# Antibody Fv designs against a Mumia acyl carrier protein

The target was the acyl carrier protein from Mumia.

Target sequence: MQTPPPSVVDEIASIVDQIIPTRDDGALNPSSSFVDDLRMERPALGELALAIEERFGVRVPEEALAGTVGDVVALVERELASG

Starting Fv, numbered sequentially along each chain: VH: EVQLQESGPSLVKPSQTLSLTCSVTGDSVTRLYRSWIRKFPGNKLEYMGYIDRDGDTYYHPSLKSRISITRDTSKNQYYLQLNSVTTEDTATYYCASMTGYVWGAGTTVTVSS VL: DIVLTQSPATLSVTPGDSVSLSCRASQSVDWKLHWYQQKSHESPRLLIKYASLSISGIPSRFSGSGSGTDFTLSINSVETEDFGMYFCQQEDNWPYTFGGGTKLEIK

All structures and binding changes described here were predicted by computation, and none was observed in an experiment.

## The heavy-chain loops

Design 1 combined heavy-chain R53F+Y101N, in CDR-H2 and CDR-H3. The starting Fv had no reliable placement on the target, so neither old residue had known partners. Predicted affinity fell. The placement remained uncertain, and the effects of the two mutations could not be separated.

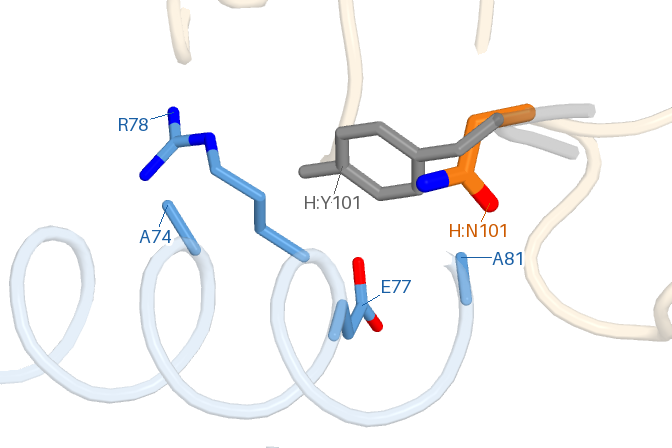
Heavy-chain Y101N with target Ala74, Glu77, Arg78 and Ala81, showing the old side chain in gray, the new one in orange and the target in blue. Throughout, dashed lines are the polar contacts of just the one model drawn; the text counts only contacts that most of the models share.

Design 2 made heavy-chain R31K+Y101R, exchanging one basic residue for another in CDR-H1 and adding a positive charge to CDR-H3. The old contacts were again unknown. The pair was computed to be unfavorable, and there was no trustworthy binding mode to explain why.

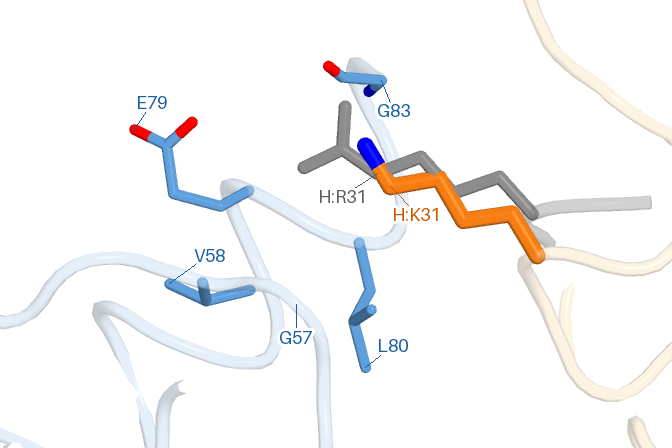
Heavy-chain R31K with target Gly57, Val58, Glu79, Leu80 and Gly83.

Design 3 applied heavy-chain Y101L alone, replacing the same tyrosine with an aliphatic residue. The result was a predicted loss. The Fv still had no settled orientation, and the starting sequence remained the baseline.

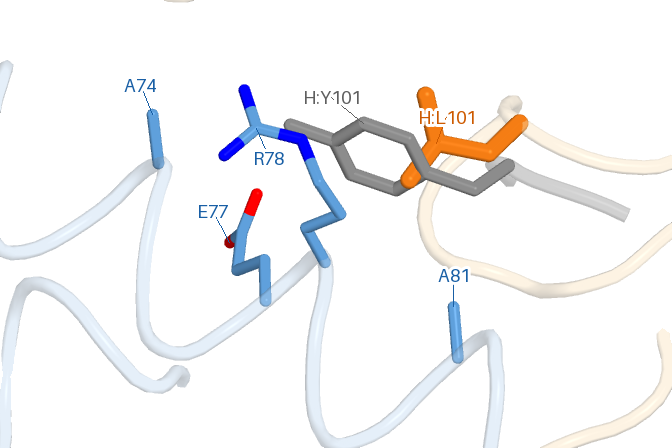
Heavy-chain Y101L with target Ala74, Glu77, Arg78 and Ala81.

Design 4 introduced heavy-chain Y50L in CDR-H2, where the tyrosine likewise had no assignable partners. Predicted affinity rose sharply, and this became the baseline. The complex now took on a defined arrangement, although Leu50 itself made no persistent contact with the target. Removing the bulky ring may have made room for the target's N-terminal segment around Pro4 and Pro5.

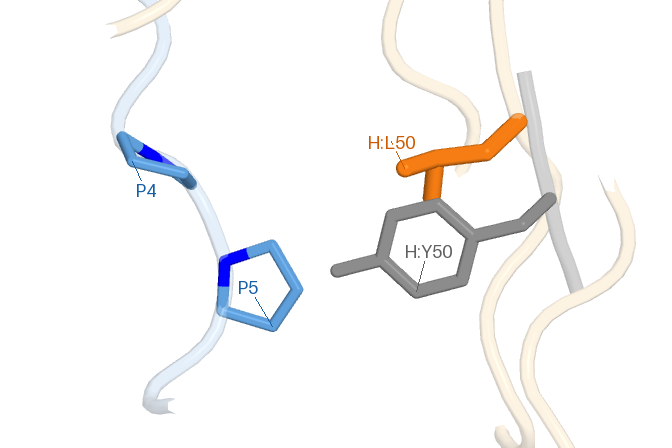
Heavy-chain Y50L with target Pro4 and Pro5.

## The light-chain loops

Design 5 tested light-chain Y50V in CDR-L2. The tyrosine lay against target Val9, Val73 and Glu77 and hydrogen-bonded to Glu77. The mutation was predicted to destabilize the complex and was dropped. Valine touched only target Pro30, probably because it was too short to span the same surface, and it had no hydroxyl for hydrogen bonding.

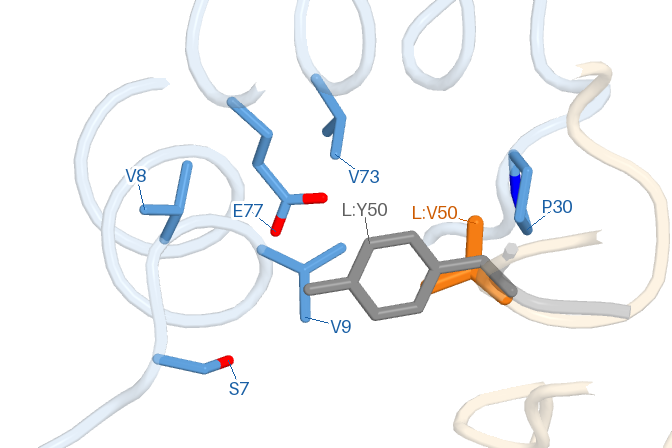
Light-chain Y50V with target Ser7, Val9, Pro30, Val73 and Glu77.

Design 6 paired light-chain K32R+W94L. Lys32 in CDR-L1 formed a salt bridge with target Asp10, and Trp94 in CDR-L3 rested on target Pro4. The pair gave a predicted gain, and both mutations entered the baseline. Arg32 kept the salt bridge, while Leu94 touched Gln2 as well as Pro4. In the heavy chain, Leu50 now reached target Pro5, Tyr58 left Thr3 and Pro4, and Tyr59 lost a backbone hydrogen bond to Gln2. The N-terminal segment may have settled better beside the smaller leucine, or arginine may have paired better with the carboxylate. Neither mutation could be credited alone.

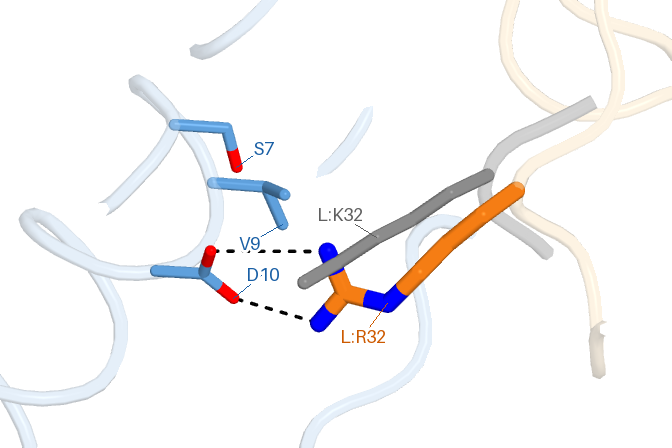
Light-chain K32R with target Ser7, Val9 and Asp10.

## Tyrosines across both chains

Design 7 enlarged a CDR-H2 ring with heavy-chain Y58W. Tyr58 had been in contact with target Gln2 and Pro5. Predicted affinity fell, so tyrosine stayed. Tryptophan kept Gln2 and added a hydrogen bond to it, but lost Pro5, and light-chain Leu94 also parted from Gln2. The larger ring may have disturbed the way the two chains shared this segment.

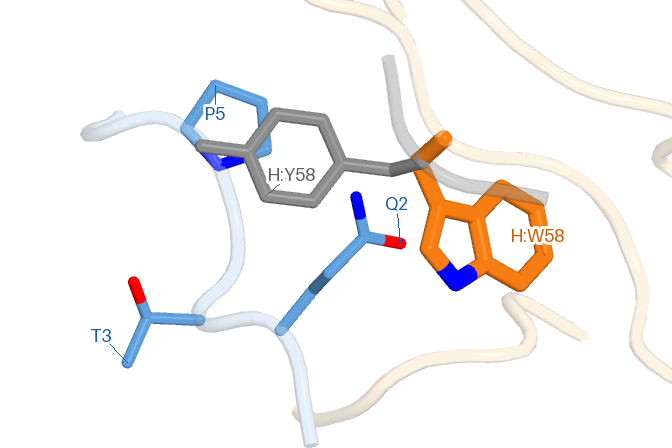
Heavy-chain Y58W with target Gln2, Thr3 and Pro5.

Design 8 carried heavy-chain Y101D. In the baseline, Tyr101 leaned on Glu77 and Ala81 of the target's C-terminal helix. A large predicted loss followed, and the mutation was discarded. Aspartate had no lasting target contact, and the new contact of heavy-chain Val2 with Ala81 did not make up for it. The likely costs were the loss of nonpolar surface and a negative charge placed near Glu77.

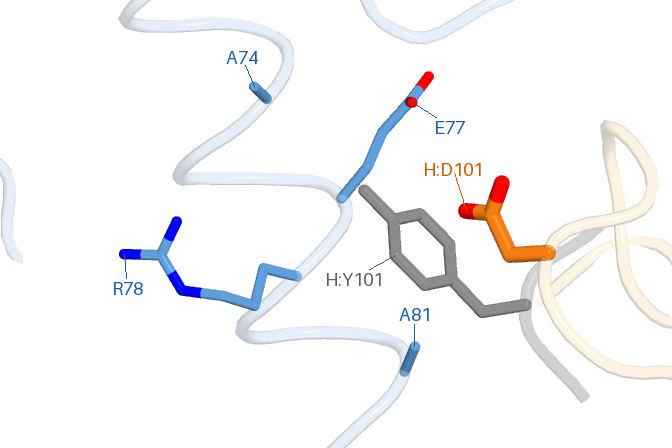
Heavy-chain Y101D with target Ala74, Glu77, Arg78 and Ala81.

Design 9 made light-chain Y96T in CDR-L3, whose tyrosine sat against target Pro4. This was computed to be unfavorable and was not kept. Threonine no longer held the target. Light-chain Leu94 gained a backbone hydrogen bond with Gln2 and a contact with Thr3, while heavy-chain Tyr58 lost Gln2. Aromatic rings make good partners for proline, and the short threonine probably could not replace that interaction.

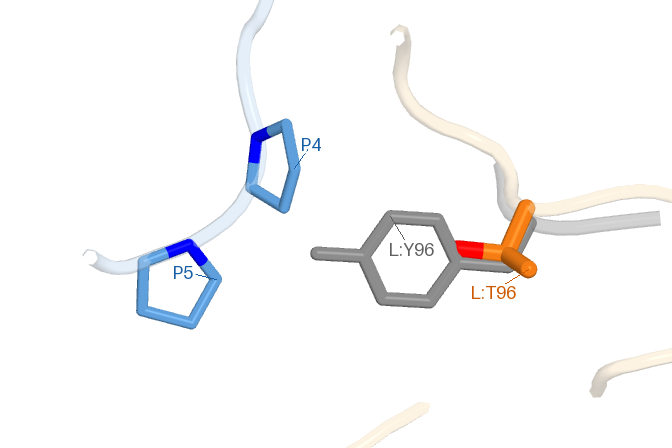
Light-chain Y96T with target Pro4 and Pro5.

Design 10 used light-chain Y50D, again replacing the tyrosine that covered target Val9, Val73 and Glu77 and hydrogen-bonded to the last. Predicted affinity dropped, leaving the baseline unchanged. Like valine, aspartate reached only Pro30, and light-chain Leu53 also lost target Ala74. Repulsion from Glu77 may have contributed, but since neutral valine also gave a predicted loss, the missing tyrosine side chain was the simpler explanation.

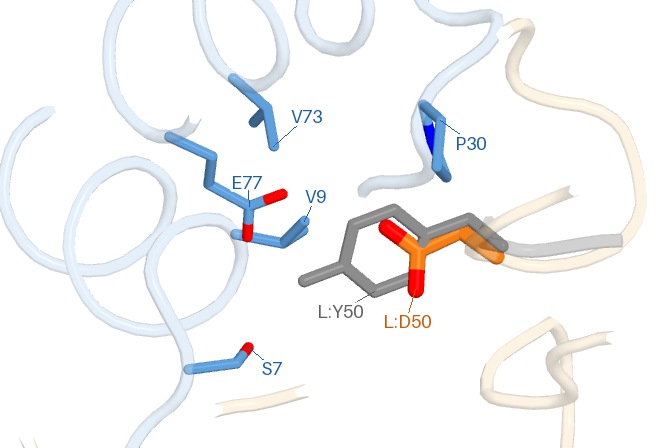
Light-chain Y50D with target Ser7, Val9, Pro30, Val73 and Glu77.

## CDR-L3 and the heavy-chain contacts

Design 11 introduced light-chain L94S, where leucine touched target Gln2 and Pro4. The mutation was predicted to destabilize the complex, and leucine was retained. Serine kept only Pro4, and heavy-chain Tyr58 regained Thr3 and Pro4, the contacts it had made when Trp94 was present. A small polar residue probably offered too little surface to hold the segment as leucine did.

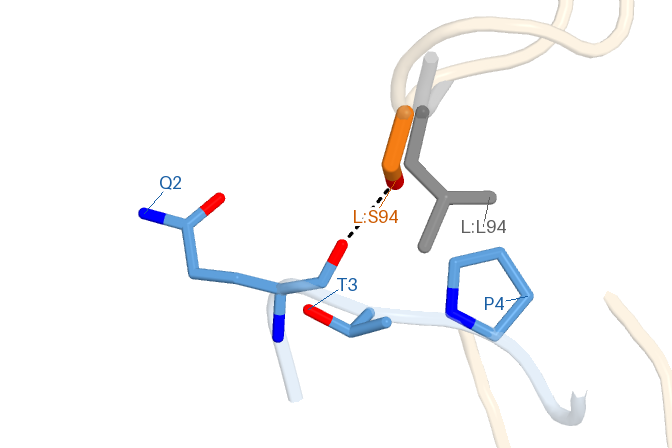
Light-chain L94S with target Gln2, Thr3 and Pro4.

Design 12 placed heavy-chain Y101L on the current baseline, in which Tyr101 contacted target Glu77 and Ala81. Predicted affinity rose, and the mutation was carried forward. Leucine kept both contacts. Heavy-chain Val2 moved from target Ser82 to Ala81, touching it and forming a backbone hydrogen bond with it. Heavy-chain Arg31 switched its hydrogen bond from the backbone of Leu80 to that of Phe56 and let go of Gly83.

A compact nonpolar side chain may have let the end of the helix sit closer to the heavy chain. The same mutation had been a predicted loss in design 3, so its benefit apparently depended on the interface established by the intervening mutations.

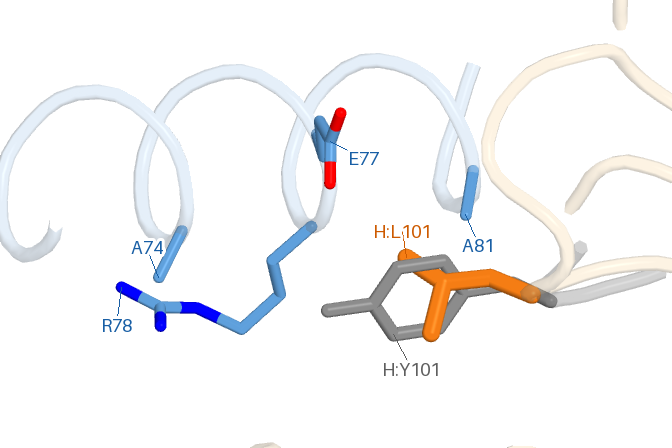
Heavy-chain Y101L with target Ala74, Glu77, Arg78 and Ala81.

Design 13 tested heavy-chain R31K by itself. Arg31 lay against target Leu80 and hydrogen-bonded to the backbone of Phe56. Predicted affinity was essentially unchanged, and arginine stayed in the baseline. Lysine kept Leu80 without the hydrogen bond, which suggested that this bond added little and that either long side chain could serve.

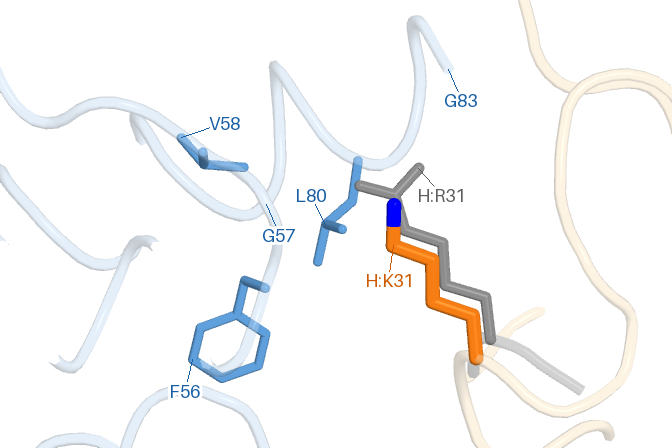
Heavy-chain R31K with target Phe56, Gly57, Val58, Leu80 and Gly83.

Design 14 made heavy-chain T99K in CDR-H3, where threonine touched target Glu77. It was computed to be strongly unfavorable and was dropped. Lysine formed no salt bridge with Glu77, nor any other stable target contact. Elsewhere in the heavy chain, Met98 shifted from target Ser7 to Glu77 and Leu80, Val2 lost its backbone hydrogen bond with Ala81, and the Arg31 hydrogen bond returned from Phe56 to Leu80. The long, charged side chain probably did not fit the space that threonine occupied.

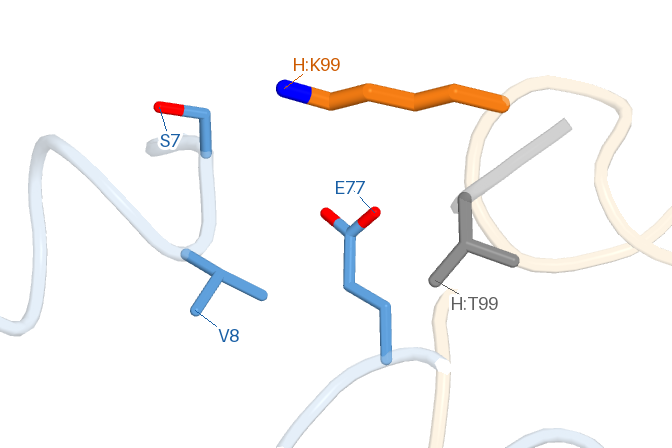
Heavy-chain T99K with target Ser7, Val8 and Glu77.

Design 15 carried heavy-chain Y58H, replacing the tyrosine that contacted target Gln2 and Pro5. The computed effect was about neutral, so the baseline was kept. Histidine touched and hydrogen-bonded to Gln2 but lost Pro5, and heavy-chain Thr57 lost its backbone hydrogen bond to Gln2. Tryptophan had made the same contacts as histidine, so its predicted loss more likely reflected bulk than the missing Pro5 contact alone.

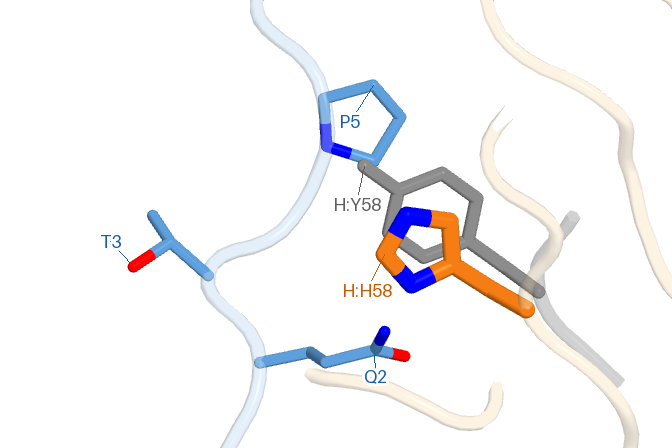
Heavy-chain Y58H with target Gln2, Thr3 and Pro5.

## The whole interface

The best design overall was design 12, with heavy-chain Y50L+Y101L and light-chain K32R+W94L. It showed a large predicted gain over the starting Fv, and its interface was modelled with confidence.

Final Fv sequence: VH: EVQLQESGPSLVKPSQTLSLTCSVTGDSVTRLYRSWIRKFPGNKLEYMGLIDRDGDTYYHPSLKSRISITRDTSKNQYYLQLNSVTTEDTATYYCASMTGLVWGAGTTVTVSS VL: DIVLTQSPATLSVTPGDSVSLSCRASQSVDWRLHWYQQKSHESPRLLIKYASLSISGIPSRFSGSGSGTDFTLSINSVETEDFGMYFCQQEDNLPYTFGGGTKLEIK

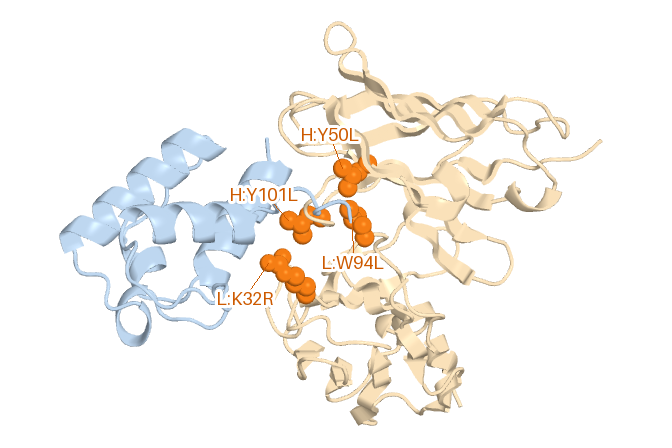
The final complex, with the target in pale blue, the binder in pale orange and the side chains that differ from the start as orange spheres.

Around the target's N-terminal Gln2, Pro4 and Pro5, the predictions favored a mix of leucines and aromatic rings. Leucine in place of heavy-chain Tyr50 gave the one large step forward. Light-chain 94 preferred leucine to serine, and light-chain 96 preferred tyrosine to threonine. Heavy-chain 58 accepted tyrosine or histidine, but not tryptophan.

Light-chain Tyr50, which in the final model covered target Val9 and Pro30 and hydrogen-bonded to Ser7, was favored over both short replacements. Basic residues met the target's acidic ones, with light-chain Arg32 at Asp10, light-chain Lys49 at Glu77 and heavy-chain Arg53 at Glu11, though no design isolated the value of these salt bridges.

Along target Glu77, Leu80 and Ala81, the predictions favored uncharged CDR-H3 residues: threonine at heavy-chain 99 and, once the rest of the interface was in place, leucine at 101. Heavy-chain 31 tolerated either arginine or lysine. The substitutions most clearly to avoid were aspartate at heavy-chain 101 and lysine at heavy-chain 99, even though the latter looked like a natural partner for Glu77.